# Nanobody design against a GYD domain-containing protein

The target is a GYD domain-containing protein from Pseudomonadota.

Target sequence: MLVTINISKGWKTWSEMAKGLEPQMNEQGAKMIWAGTNPDETAVYALIEAKDPSFVKSFGERADIIEIREAAGADVASTTVLTQIDEYYMG

Starting nanobody (VHH), numbered sequentially along the chain: QWQLVESGGGLVQAGGSLRLSCTASGFTIENYIFGWYRQTAGNEREWVAFIFSPTTALYADSVKGRFTISRDNAKNTVYLQMNSLKPEDTAVYYCAALRPGSTDYSWGQGTPVTVSS

The two are predicted to dock like this:
């Protein structure tokens, strides 16, 4: 799944938060393949591979996870799944 | 057993300092997100600080510049250094951790802090 999220505290803060959530996501079969930001660091674009995409949504909407994401500058309400991705290439 | 134990709370005059500790047992704290929350009677727990790595920490606006969260992985302990304390900082302070495979925070039992004017 290809996801976008608006951010307000820059890429470093967001990406360190995302790294801290990896153990929780990986335990449930979800993995962030890559993520990046625009030059102004106002949004994140990420490819997430998941056995159960509905878990990714429910995990991101847990009250405790929302607090972590918002503290790191994520606009949780802006989280958008742009499309499902079944095939991708890593360069 | 997975446990978090807070300590270091107490009574302090306004302008004073306290250092809270949160010691983990049953797991190592490396790679975990830790936070401090506080709660007053009749209110919901309020976020105070998160630490994601030794170099990345975040603070609520009400404590920014006064409180510092840190971690010592060798001691399996997270700290909250609270400086320039105010009466409105009076609360029970809770340590919280996200563990792999957990669906909720792991919480300590809390340590009370009272700041007198």

All structures and effects on binding here are a prediction model's estimates, and none has been measured.

1. For G101H, in the binder's CDR3, the model expects binding to hold. The glycine only grazes target Q24 and E27, and the histidine makes similarly faint contact with target E27 and Q28. Nearby, binder R99 loses its backbone hydrogen bond to target Q24, and binder P100 comes off target P23. The added ring finds no real partner, and the starting design remains the baseline, the best design so far on which each edit is made.

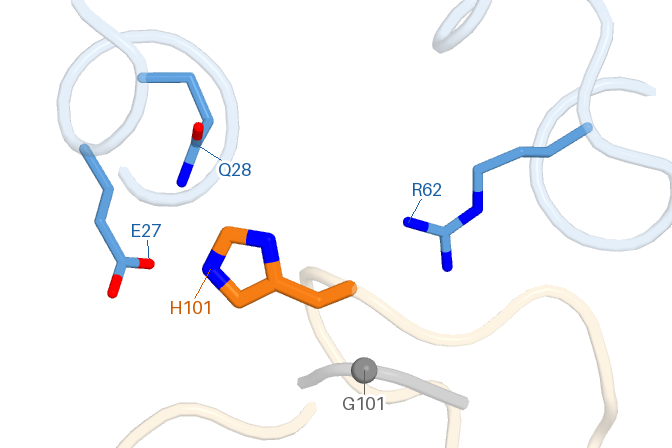
G101H near target E27, Q28 and R62, with the old binder laid onto the new pose, the old side chain in gray, the new one in orange and target residues in blue. Dashes in these pictures mark polar contacts in a single prediction; the text counts only contacts that most of the models share.

2. In the prediction, L58S in CDR2 appears to boost binding. The leucine lies against target T13, A71 and A72. The serine keeps the contact with A71 and adds hydrogen bonds to that residue's backbone and to target K9. Binder F52 trades target I68 for T13 and A71, and binder S53 settles against target E16. A small hydroxyl side chain probably suits this spot because it satisfies polar groups that leucine cannot, while leaving room for the neighboring ring. L58S joins the baseline.

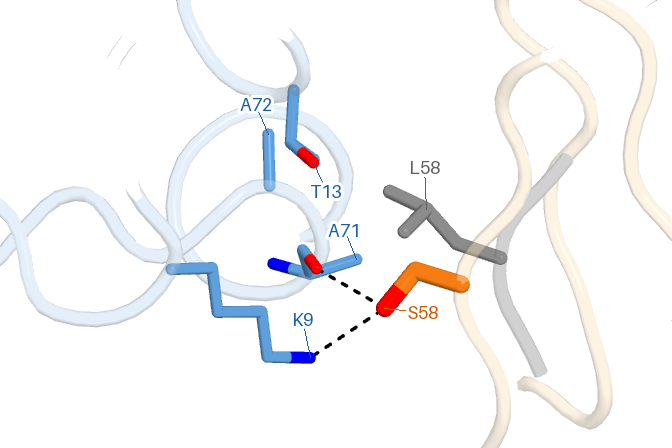
L58S with target K9, T13, A71 and A72.

3. The predicted effect of F52M on binding is strongly detrimental. In the baseline, this CDR2 phenylalanine rests on two helical stretches of the target, touching T13, E16 and M17 on one and A71 and A72 on the other. With methionine, the model cannot place the binder reliably. Methionine is also hydrophobic, but its flexible chain may be a poor substitute for a broad, rigid ring. The baseline keeps F52.

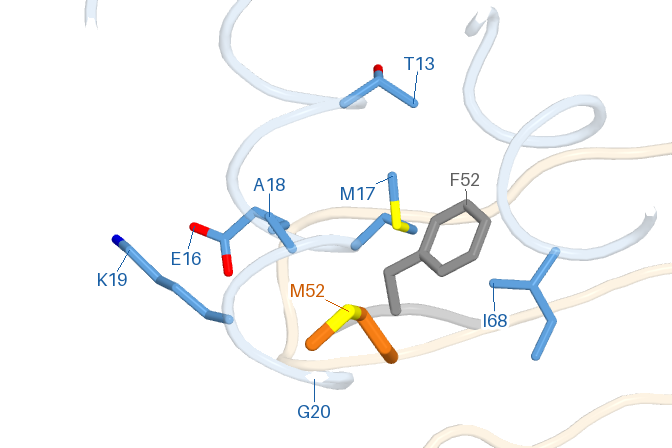
F52M laid onto the earlier pose, with target residues including T13, E16, M17 and I68.

4. Set against the baseline, the P100Y variant is predicted to bind far worse. Proline and tyrosine at this CDR3 position both lie against target P23, so the contacts do not explain the drop. One possibility is that proline, whose ring restricts the backbone, holds the loop in a useful shape. The edit is dropped.

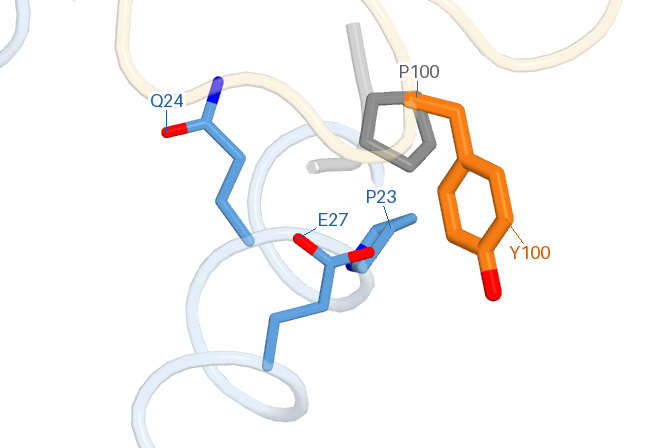
P100Y with target P23, Q24 and E27.

5. Following T103D, the modelled complex is much less stable. The CDR3 threonine only brushes target R62, and the aspartate variant has no dependable pose from which to read contacts. An aspartate might seem a natural partner for that arginine. However, it also adds negative charge next to binder D104, which already sits close to target D64, and this crowding of acids may be the cost. The baseline keeps T103.

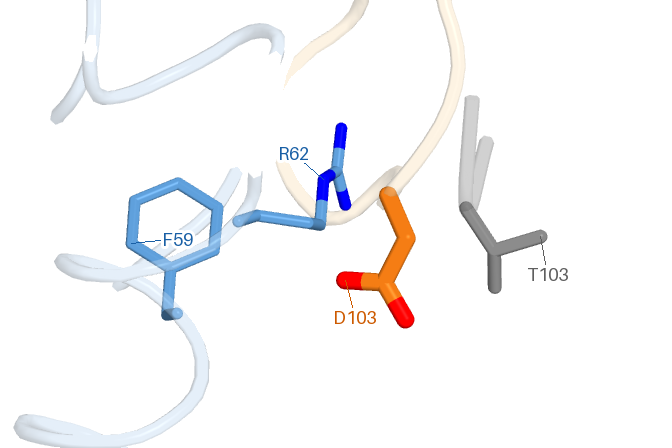
T103D laid onto the earlier pose, with target F59 and R62.

6. For D104Y, the model expects binding to stay about level. The edit removes the like-charge pairing between this CDR3 aspartate and target D64. The tyrosine leans on target D64 and I68, and binder framework residue W47 gains contact with target E67. These changes look helpful but bring no net gain, which suggests an offsetting cost that the contacts do not show. The baseline is unchanged.

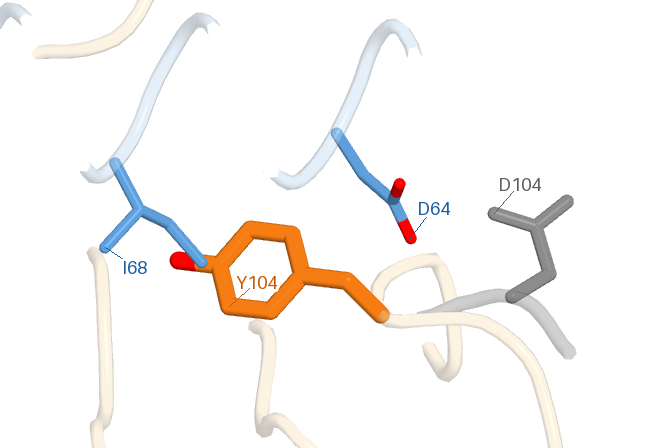
D104Y with target D64 and I68, the old binder laid onto the new pose.

7. As modelled, S53D appears to compromise binding severely. The CDR2 serine sits against target E16, and with aspartate there the model finds no convincing way to dock the binder. The likely reason is repulsion, since the edit puts a carboxylate beside a glutamate where a small neutral group had been. S53 stays.

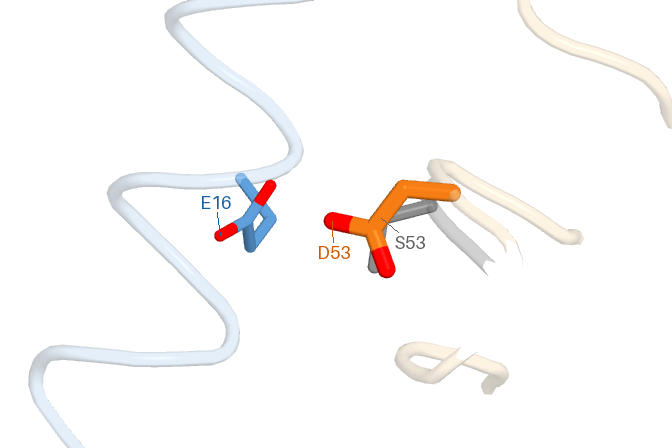
S53D laid onto the earlier pose, with target E16.

8. The computed effect of F52L on binding is highly unfavorable. The phenylalanine spans target T13, E16, M17, A71 and A72, whereas the leucine variant yields no trustworthy placement. Leucine, like methionine in round 3, preserves hydrophobic character but gives up the ring. Together the two rounds suggest that this patch needs the size and flat shape of an aromatic side chain. The edit is not carried forward.

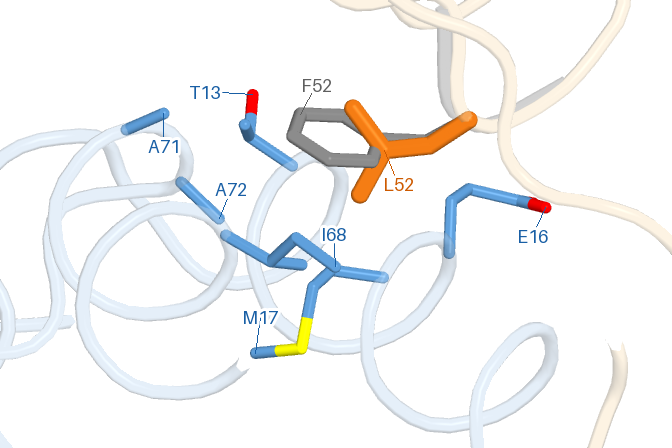
F52L laid onto the earlier pose, with target T13, E16, M17, I68, A71 and A72.

9. Compared with the baseline, the S58W variant is judged by the model to bind far worse. The serine hydrogen bonds to target K9 and the backbone of target A71, while the tryptophan variant's position on the target is uncertain. An indole is probably too large for the site and cannot reproduce the short reach of the hydroxyl. The baseline keeps S58.

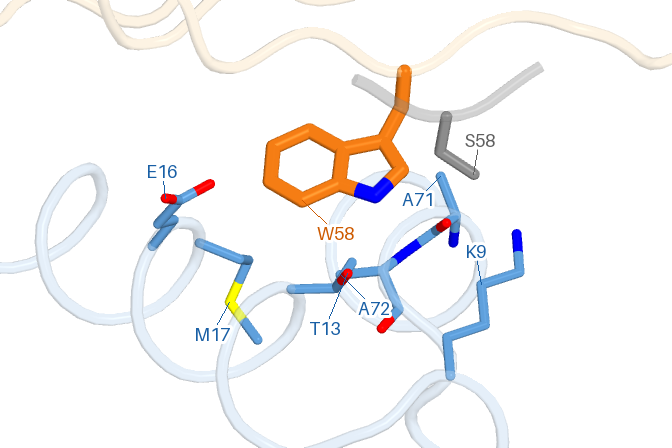
S58W with target K9, T13, E16, M17, A71 and A72.

10. Following S58Y, the complex is predicted to be much less stable. Again no reliable pose emerges. Tyrosine has a hydroxyl, as serine does, but carries it at the far end of a ring, where it presumably overshoots target K9 and A71. Keeping a functional group is of little use if its position changes this much. S58 stays.

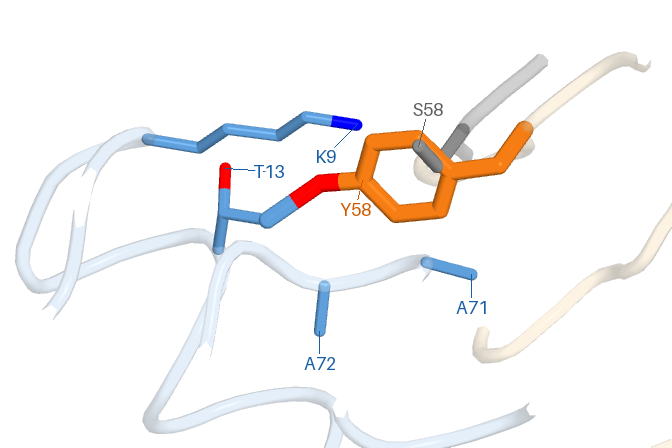
S58Y with target K9, T13, A71 and A72.

11. For T55Y, the model expects binding to fall. The CDR2 threonine hydrogen bonds to target K12, and the tyrosine replaces that with a backbone hydrogen bond to target E16. The loop's other contacts shift too. Binder S53 exchanges its packing on E16 for a backbone-to-backbone bond with it and reaches target K19, while binder P54 comes against E16. The bulky residue seems to push CDR2 into a less favorable arrangement despite the new contacts, and the edit is dropped.

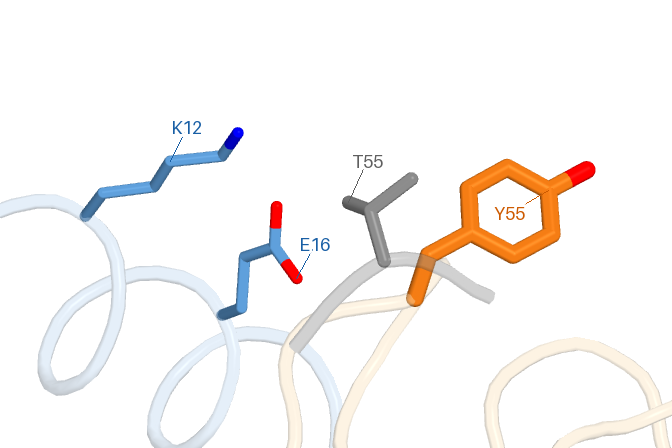
T55Y with target K12 and E16.

12. In the prediction, D104G appears to strengthen binding. Where the aspartate held a like charge near target D64, the glycine makes a backbone hydrogen bond to it. Binder Y105 gains a hydrogen bond to the backbone of D64, and binder L98 meets target I68, although binder R99 loses its backbone bond to target Q24. Tyrosine also removed the charge in round 6 without a gain, so glycine's small size or backbone freedom probably matters as well. The baseline becomes L58S/D104G.

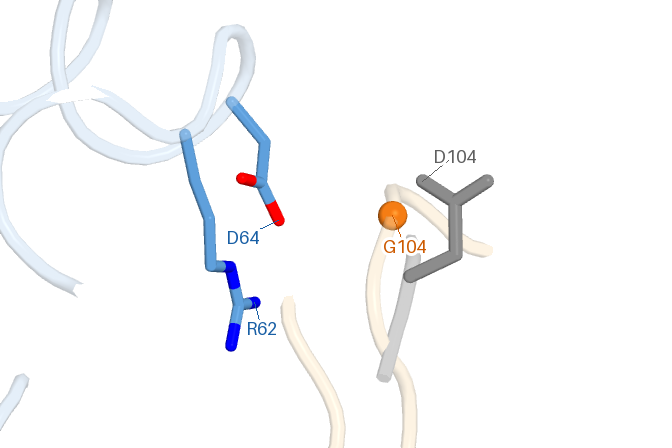
D104G with target R62 and D64.

13. The predicted effect of Y105F on binding is favorable. This CDR3 ring stays against target D64 and I68 but no longer hydrogen bonds to the D64 backbone, and binder G104 also loses its bond to that residue. In exchange, binder L98 contacts target I65 and binder R99 recovers its backbone bond to target Q24. Removing the hydroxyl may free the loop to settle better as a whole. The baseline becomes L58S/D104G/Y105F.

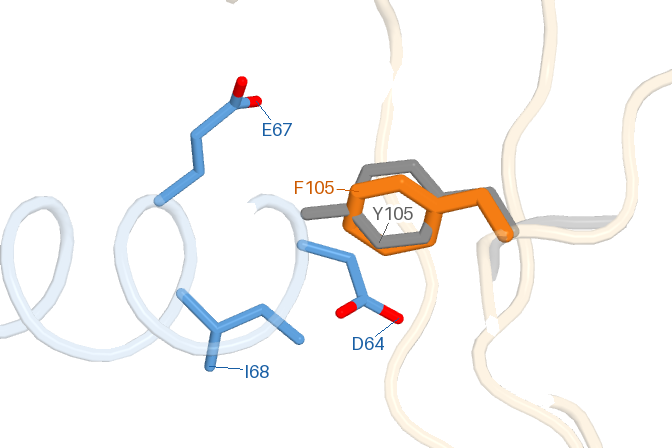
Y105F with target D64, E67 and I68.

14. Against this baseline, the G104R variant is predicted to bind worse. Arginine could in principle pair with target D64, but no salt bridge forms, and like the glycine it only skims target R62 and D64. The contacts leave the decline unexplained. Lost backbone freedom or a positive charge near target R62 could contribute. G104 stays.

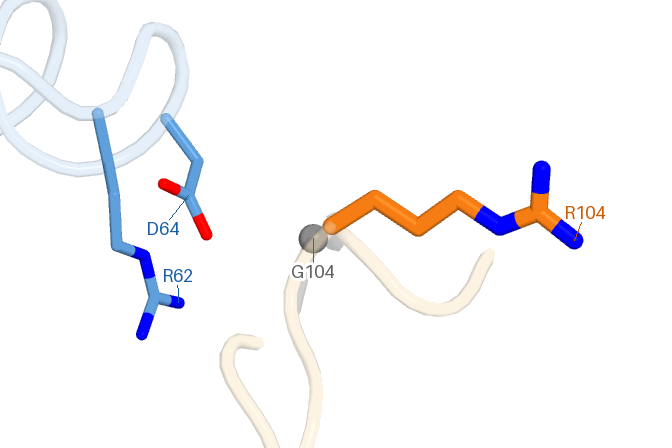
G104R with target R62 and D64.

15. Following T55D, the modelled complex is about equally stable. In the current baseline the threonine hardly reaches target K12, whereas the aspartate forms a salt bridge with it. Charge pairs on a protein surface often return little more than they cost in lost hydration, which may be the case here. The baseline keeps T55.

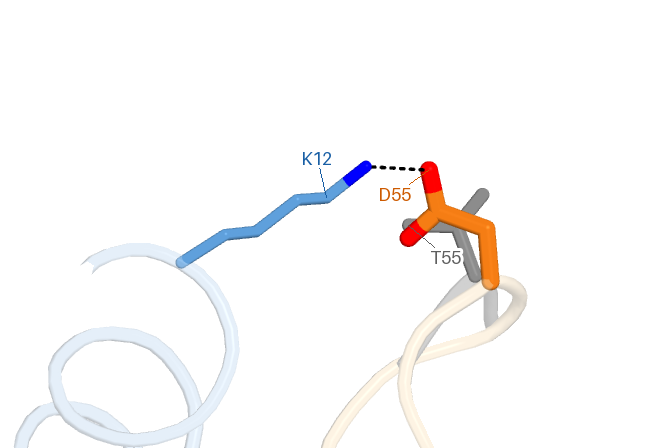
T55D with target K12.

16. For G104Y, the model expects binding to fall sharply. Both residues make only marginal contact with target R62 and D64, and the added packing of binder S58 on target A71 does not account for a loss. Tyrosine was neutral here in round 6, but it then replaced aspartate, in a binder that still had Y105. Glycine now comes out ahead of aspartate, arginine and tyrosine, which points to a need for flexibility or minimal bulk. The edit is dropped.

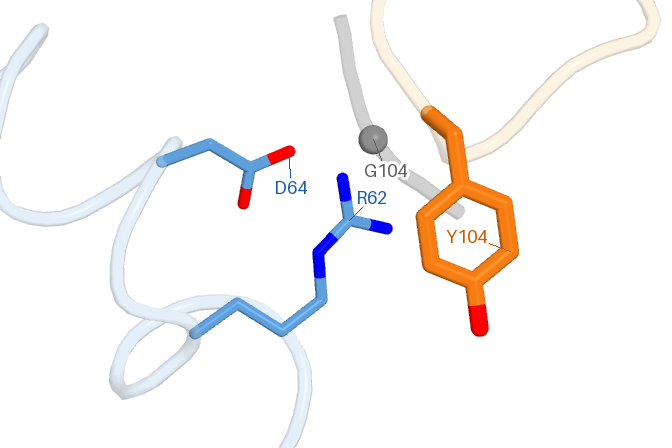
G104Y with target R62 and D64.

17. As modelled, S58D appears to weaken binding greatly. The aspartate lies against target K9 and forms a salt bridge with it, but the serine's hydrogen bond to the backbone of target A71 is gone. The binder's own K64 also ends up near target K9, bringing like charges together. A carboxylate cannot donate a hydrogen bond to a backbone carbonyl as a hydroxyl can, and the salt bridge apparently does not make up for these changes. S58 stays.

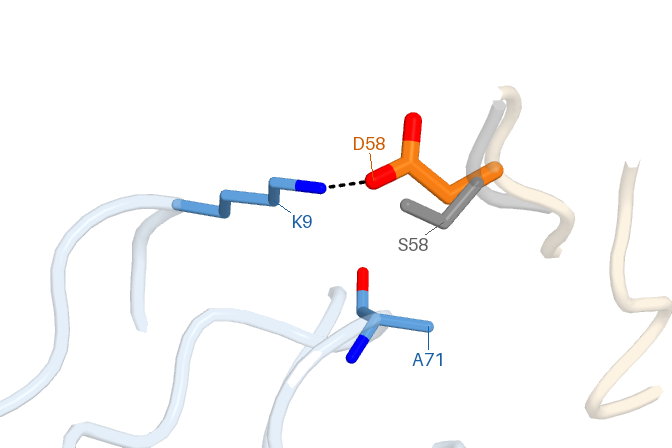
S58D with target K9 and A71.

18. The computed effect of F52L, now made on L58S/D104G/Y105F, is detrimental. This time the model does place the binder, and the leucine keeps target M17 and A72 while losing T13, E16 and A71. Binder S53 and G104 gain hydrogen bonds to target E16 and D64 respectively, binder F105 reaches target E67, and binder L98 leaves target I65. The loss is milder than in round 8, and the smaller footprint supports the idea that the ring is needed to cover this patch. The baseline keeps F52.

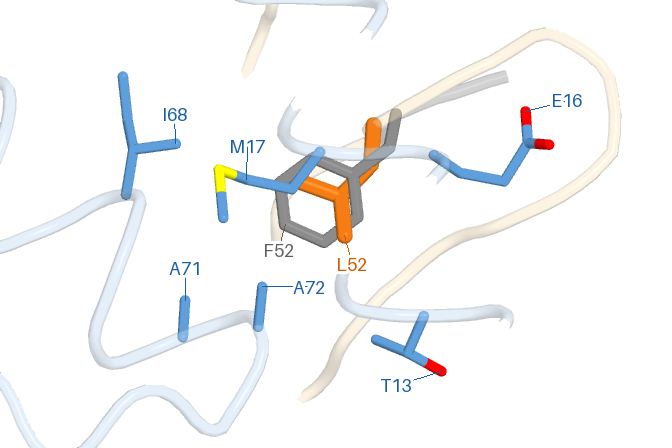
F52L with target T13, E16, M17, I68, A71 and A72.

The best design overall is L58S/D104G/Y105F. It is predicted to bind far better than the starting nanobody, with moderate confidence in the modelled interface.

Final sequence: QWQLVESGGGLVQAGGSLRLSCTASGFTIENYIFGWYRQTAGNEREWVAFIFSPTTASYADSVKGRFTISRDNAKNTVYLQMNSLKPEDTAVYYCAALRPGSTGFSWGQGTPVTVSS

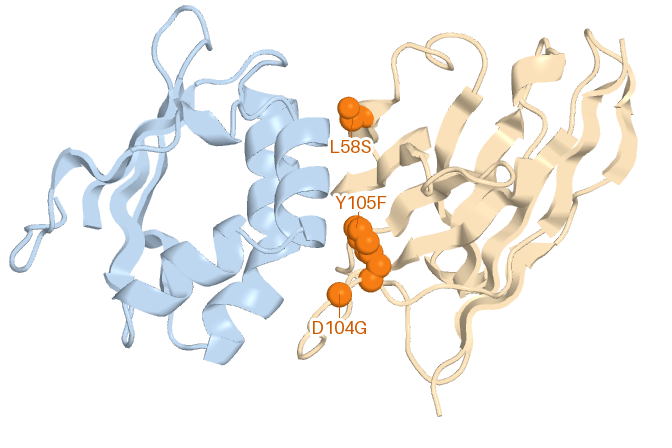
The whole final complex, with the target in pale blue, the binder in pale orange and the side chains that differ from the start as orange spheres.

The predictions favor a binder that covers this mostly helical site with hydrophobic and aromatic side chains. Binder F52 spans target T13, E16, M17, A71 and A72, and neither methionine nor leucine replaces it. Binder I33, W47, F50 and L98 cover the surface around target L21, I65, I68 and A71, and binder Y37 hydrogen bonds to target E67, though no round tests these positions. At binder position 105, phenylalanine is preferred to tyrosine against target D64 and I68.

Around that core, the predictions favor small, neutral residues. Serine at binder position 58 links target K9 with the backbone of A71 and does better than leucine, tryptophan, tyrosine or aspartate. In CDR3, which makes backbone hydrogen bonds to target Q24, E27 and R62, the model prefers proline at 100 and glycine at 104, probably for the loop shape they allow.

The edits to avoid are bulky side chains at binder positions 55, 58, 100 and 104, and aspartate at 53, 58, 103 or 104. New salt bridges to target K9 and K12 bring no predicted gain, while each edit that improves predicted binding makes a side chain smaller.